Scientist: The target is a bacterial DUF3310 domain-containing protein: MTDMVNEPPHYKQGEIECKDAIKEALGRSGYINYCRGNAIKYIWRAPHKGNPEQDLNKAQFYLNEAIQTLKEIN

The starting minibinder has 79 residues: MSLVDREILELYREVIAWAQNQKSKYVRLSVAKILASLGMKYPLLREVTIEFLRDEVERSKGSPSVNGQVIQLLKEVAQ

Co-folded model of the target and the binder:
Amino acid sequence: MTDMVNEPPHYKQGEIECKDAIKEALGRSGYINYCRGNAIKYIWRAPHKGNPEQDLNKAQFYLNEAIQTLKEIN
Amino acid sequence: MSLVDREILELYREVIAWAQNQKSKYVRLSVAKILASLGMKYPLLREVTIEFLRDEVERSKGSPSVNGQVIQLLKEVAQ
């Protein structure tokens, strides 16, 4: 049962909330590798799609995520 | 250069190396578009991005459409 807790519904936070859960599960180093893998996946997929812009945007998102994660001081 | 900066460049160069090993000019062009955007956003990445784009300009000379796009990307980053 989902209560009226302070957390917003998953679908409204979308990818941000999911990525935070993944980062917690994998740790910093694991999350960086996850982001690298996804970026490569979307770069590879982009030329095979009728509209490659969506995949290029996802690749850029994940590369930027990896960079931001590396910049975190821990 | 900080340790964090070295790690960022290492990640970036790994993507570049992977892209340079791809036979498809369209995959390499996709990487070029992404890397140009990042090279303009992060000063740390600018010079390594220019280096990659110059190589891709030479490599794409057999395809006028791809070559023209890579030349434009290089101009944008090099500004």

Where is the site?

Colleague: On the target's helices, where hydrophobic residues such as Ile43, Leu56 and Leu70 lie among polar ones such as Arg36, Gln60 and Asn64. All structures and binding effects here are predictions, not experimental findings.

Scientist: Take Val4Thr+Ile8Pro+Ile34Val, in binder helices 1 and 2. The start has no reliable pose, so its contacts are unknown. Is this mutant a worse binder?

Colleague: Yes, it is predicted to bind worse. Its pose is uncertain too. Proline may disrupt helix 1, but its effect isn't isolated.

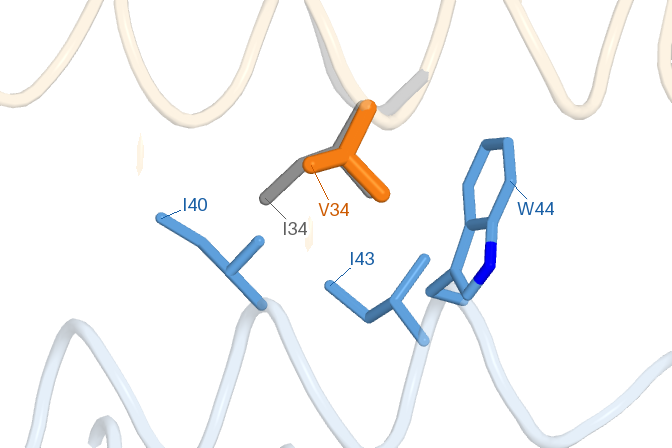
Ile34Val in superposition, with the old side chain gray, the new one orange, and target Ile40, Ile43 and Trp44 blue. Dashes in these pictures mark polar contacts in a single prediction; some don't hold up in repeat predictions, and the text doesn't count them.

Scientist: Which direction does binding move with Trp18Met, in helix 1?

Colleague: Nowhere; the prediction stays about flat, with no dependable contacts to interpret. The start remains the parent sequence, our best so far.

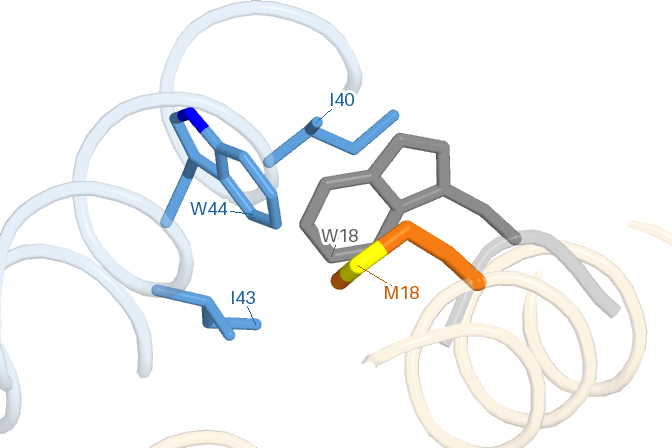
Trp18Met with target Ile40, Ile43 and Trp44.

Scientist: Would Leu45His, in helix 3, help or hurt the interaction?

Colleague: Hurt, as modelled. Histidine might disturb the binder's own hydrophobic packing, though there is no trustworthy pose to explain it.

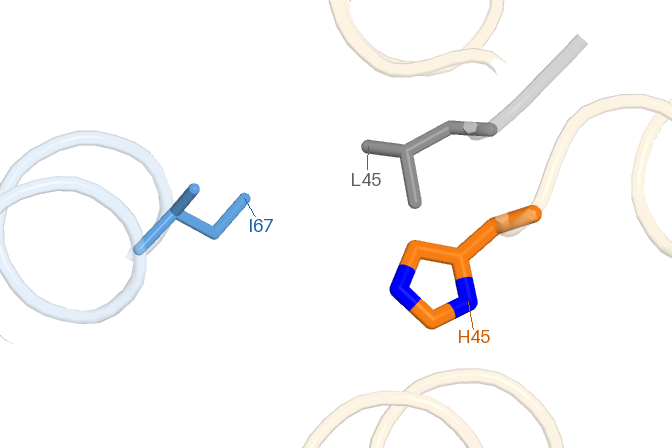
Leu45His with target Ile67.

Scientist: Is the binder worse after Tyr26Met+Ser30Phe+Lys41His, all in helix 2?

Colleague: Yes, predicted binding is weaker. Its placement is still unsettled, so contacts offer no reason.

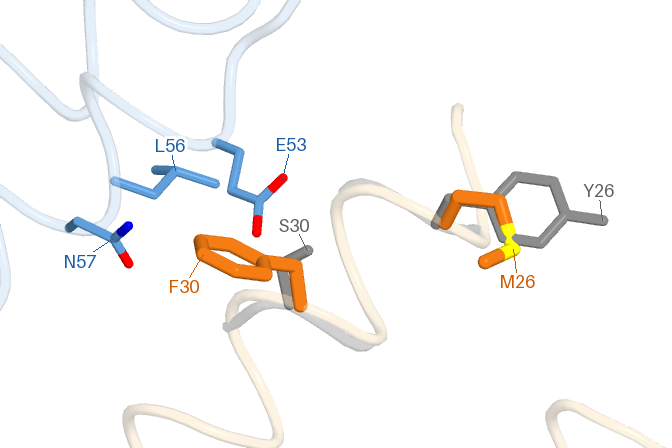
Ser30Phe and Tyr26Met in superposition, with target Glu53, Leu56 and Asn57.

Scientist: Which way does binding go with Leu38Pro, also in helix 2?

Colleague: Downward, in the prediction. The pose stays uncertain, but proline lacks the backbone hydrogen that helical hydrogen bonding needs, and probably destabilizes the helix.

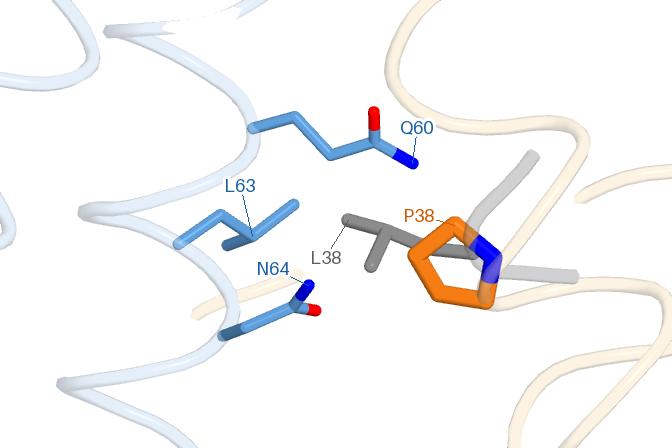
Leu38Pro with target Gln60, Leu63 and Asn64.

Scientist: Would Glu7Asp+Glu14Ser+Leu35Phe, across helices 1 and 2, help or hurt?

Colleague: Help greatly, by prediction, and this becomes the parent sequence. It has a defined pose: binder Ser14 hydrogen-bonds to target Arg36, Asp7 grazes target Leu70 and Asn74, and Phe35 brushes target Leu63. The shorter side chains may let helix 1 settle closer, but no single mutation can take the credit.

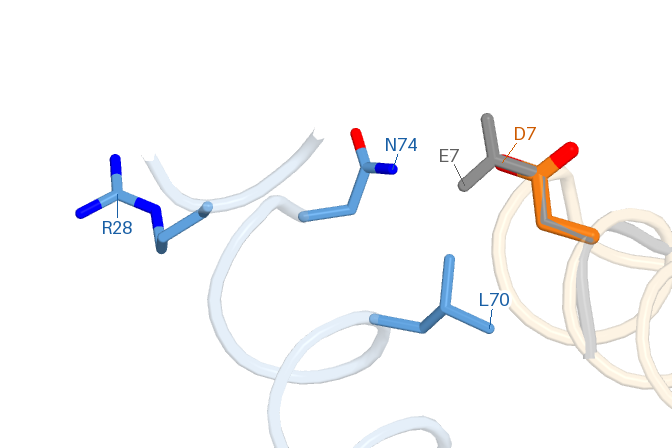
Glu7Asp with target Arg28, Leu70 and Asn74.

Scientist: Consider Val4Ser+Val15Ala+Lys41Gly. Binder Val4 rests against target Lys71 and Asn74, Val15 against target Arg36, and Lys41 just reaches target Asn64. Does this mutant bind worse?

Colleague: Yes, far worse, as computed, and it can no longer be placed reliably. All three side chains shrink, probably costing packing, and glycine may also loosen helix 2.

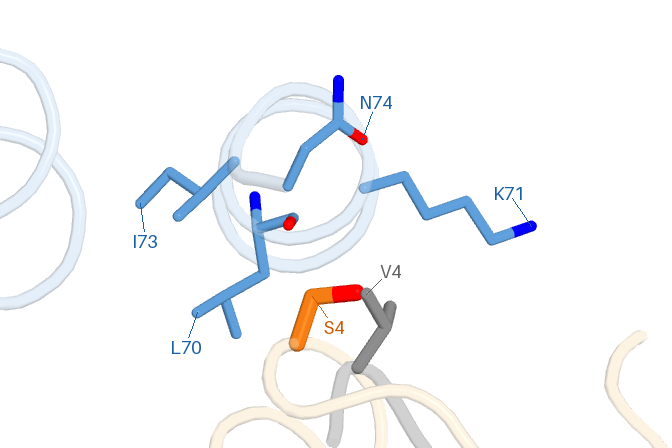
Val4Ser with target Leu70, Lys71 and Asn74.

Scientist: Ser30Thr alters a helix 2 serine that skims target Ile43, Ala46, Pro47 and Leu56. Where does binding move?

Colleague: Downward, as modelled. Threonine packs against target Ile43 and Leu56, so contacts alone don't explain the loss. Its branched side chain may suit the helix less well.

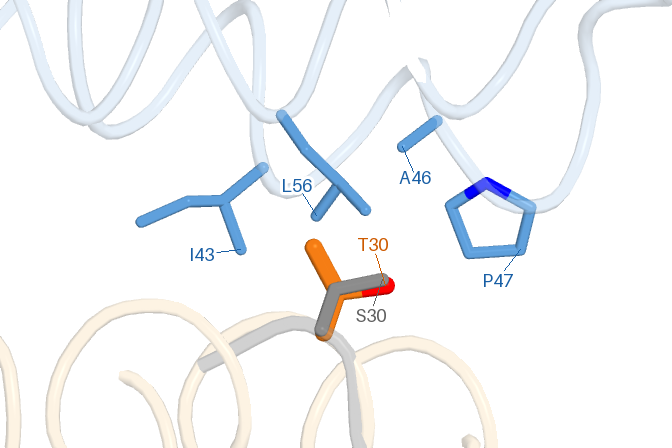
Ser30Thr with target Ile43, Ala46, Pro47 and Leu56.

Scientist: In Asp7Glu+Trp18Ser+Tyr42Leu, the original aspartate grazes target Leu70 and Asn74, and the tryptophan covers target Ile40, Ile43 and Trp44. The tyrosine, in a loop, hydrogen-bonds to target Asn64 and Gln68 and leans on Ile67. Help or hurt?

Colleague: Hurt badly, in the prediction, leaving no clear pose. Serine cannot cover that hydrophobic patch and leucine cannot make those hydrogen bonds; either loss could contribute.

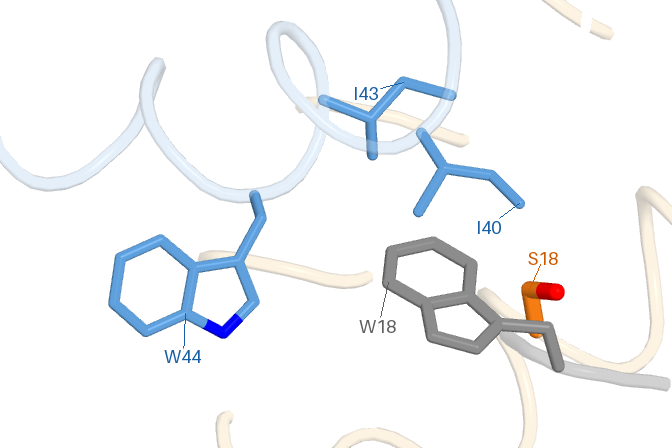
Trp18Ser in superposition, with target Ile40, Ile43 and Trp44.

Scientist: Is the binder worse with Trp18Leu alone, over that same patch?

Colleague: Yes, predicted binding is far weaker. Leucine keeps only target Ile40, and binder Val15 loses its packing against target Arg36. The broad ring seems necessary to span the patch. Methionine may have made little difference earlier because the start had no settled interface to lose.

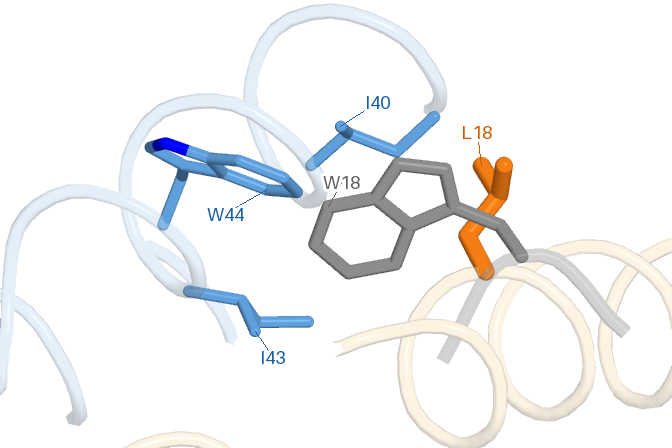
Trp18Leu with target Ile40, Ile43 and Trp44.

Scientist: Ile34Val trims a helix 2 residue lying against target Ile43, Leu56 and Gln60. Which direction does binding move?

Colleague: Sharply upward, as computed, so it joins the parent sequence. Valine keeps those partners, and binder Lys33 now packs against target Leu56. One less carbon may let the helix seat better. When this mutation accompanied Val4Thr+Ile8Pro, those changes or the different background may have hidden its benefit.

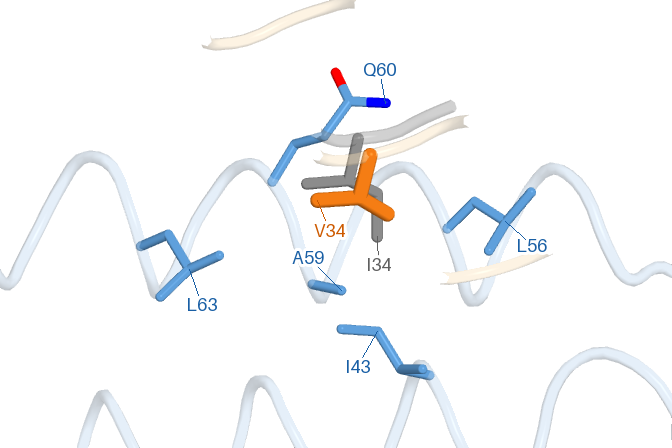
Ile34Val with target Ile43, Leu56, Ala59, Gln60 and Leu63.

Scientist: Would Val31Leu help or hurt? That valine sits a turn earlier, against target Ile43.

Colleague: Hurt severely, by prediction. The pose becomes uncertain, suggesting there is too little room for the longer side chain.

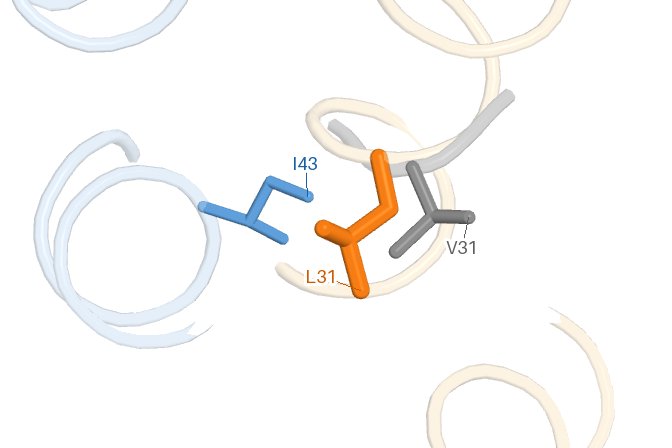
Val31Leu in superposition, with target Ile43.

Scientist: Leu11Val changes a helix 1 residue touching target Arg36, Ala66 and Leu70. Is it worse than the parent sequence?

Colleague: Yes, it is expected to bind far worse. Valine retains only target Arg36. Leucine's length apparently lets it bridge both sides of the site.

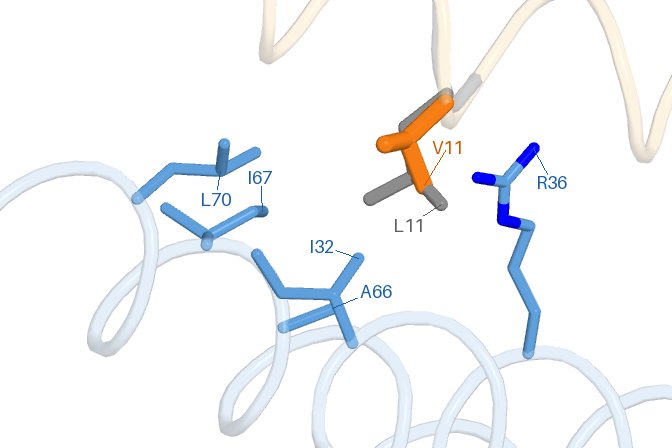
Leu11Val with target Arg36, Ala66 and Leu70.

Scientist: What about Ile8Val+Ser30Thr+Leu38His? Binder Ile8 meets target Ile67, Leu70 and Lys71, Ser30 has its light contacts around target Ile43, and Leu38 rests on target Leu63. Which way does binding go?

Colleague: Steeply downward, as modelled. Binder Val8 keeps only target Ile67, Thr30 packs against target Ile43 and Leu56, and Val34 loses target Ile43. Binder His38 retains target Leu63 and hydrogen-bonds to Asn64. Lost hydrophobic packing may outweigh that bond, and Ser30Thr is already unfavorable alone.

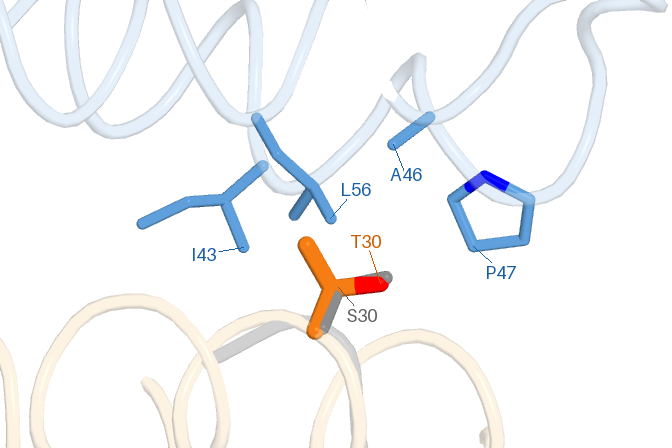
Ser30Thr with target Ile43, Ala46, Pro47 and Leu56.

Scientist: Would Val31Ala, at the valine touching target Ile43, help or hurt?

Colleague: Help, in the prediction, and it is carried forward. Alanine hardly reaches target Ile43, but binder Ser37 gains packing against target Gln60, and Lys41 a hydrogen bond to target Asn64. Binder Val4 loses target Asn74. Given leucine's result, less bulk here probably lets helix 2 fit more closely.

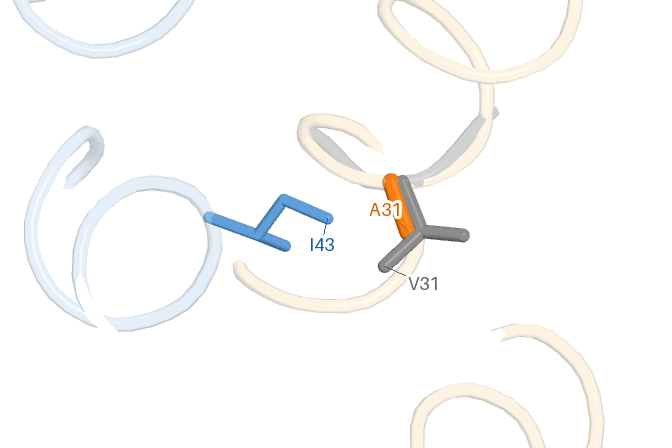
Val31Ala with target Ile43.

Scientist: Val4Leu lengthens a helix 1 residue resting on target Lys71. Is this mutant a worse binder?

Colleague: No, predicted binding is about the same, so the parent sequence stays. Leucine adds target Leu70 and Asn74, while binder Ile8 loses target Lys71, so the changes may cancel.

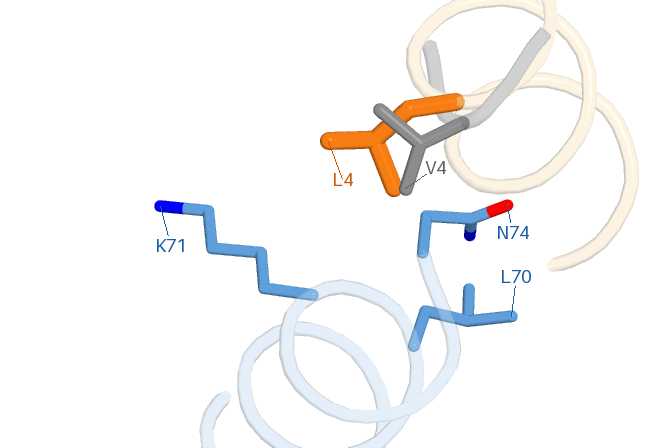
Val4Leu with target Leu70, Lys71 and Asn74.

Scientist: Which design is best overall?

Colleague: The one carrying Glu7Asp+Glu14Ser+Val31Ala+Ile34Val+Leu35Phe, with a confidently modelled interface and far better predicted binding than the start: MSLVDRDILELYRSVIAWAQNQKSKYVRLSAAKVFASLGMKYPLLREVTIEFLRDEVERSKGSPSVNGQVIQLLKEVAQ

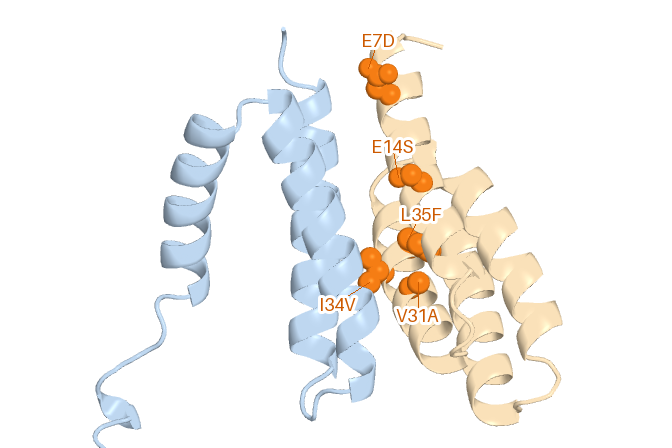
The whole final complex, with the target pale blue, the binder pale orange, and side chains that differ from the start as orange spheres.

Scientist: So what does this target want from a binder?

Colleague: On helix 1, the predictions favor hydrophobic side chains with reach: Trp18 across target Ile40, Ile43 and Trp44, and Leu11 between target Arg36, Ala66 and Leu70. Binder Ile8 and Val15 probably contribute too, while position 4 accepts valine or leucine. Where helix 2 passes target Ile43, they favor smaller binder residues: Ser30, Ala31 and Val34.

Polar side chains supply the modelled hydrogen bonds: binder Ser14 to target Arg36, Ser37 to target Gln60, Lys41 to target Asn64, and Tyr42 to target Asn64 and Gln68. Their individual value isn't isolated, and binder Asp7, Ser14 and Phe35 are supported only as a group.

The predictions argue against shrinking binder positions 11 or 18, adding bulk at 30, 31 or 34, histidine at 45, and proline within the helices.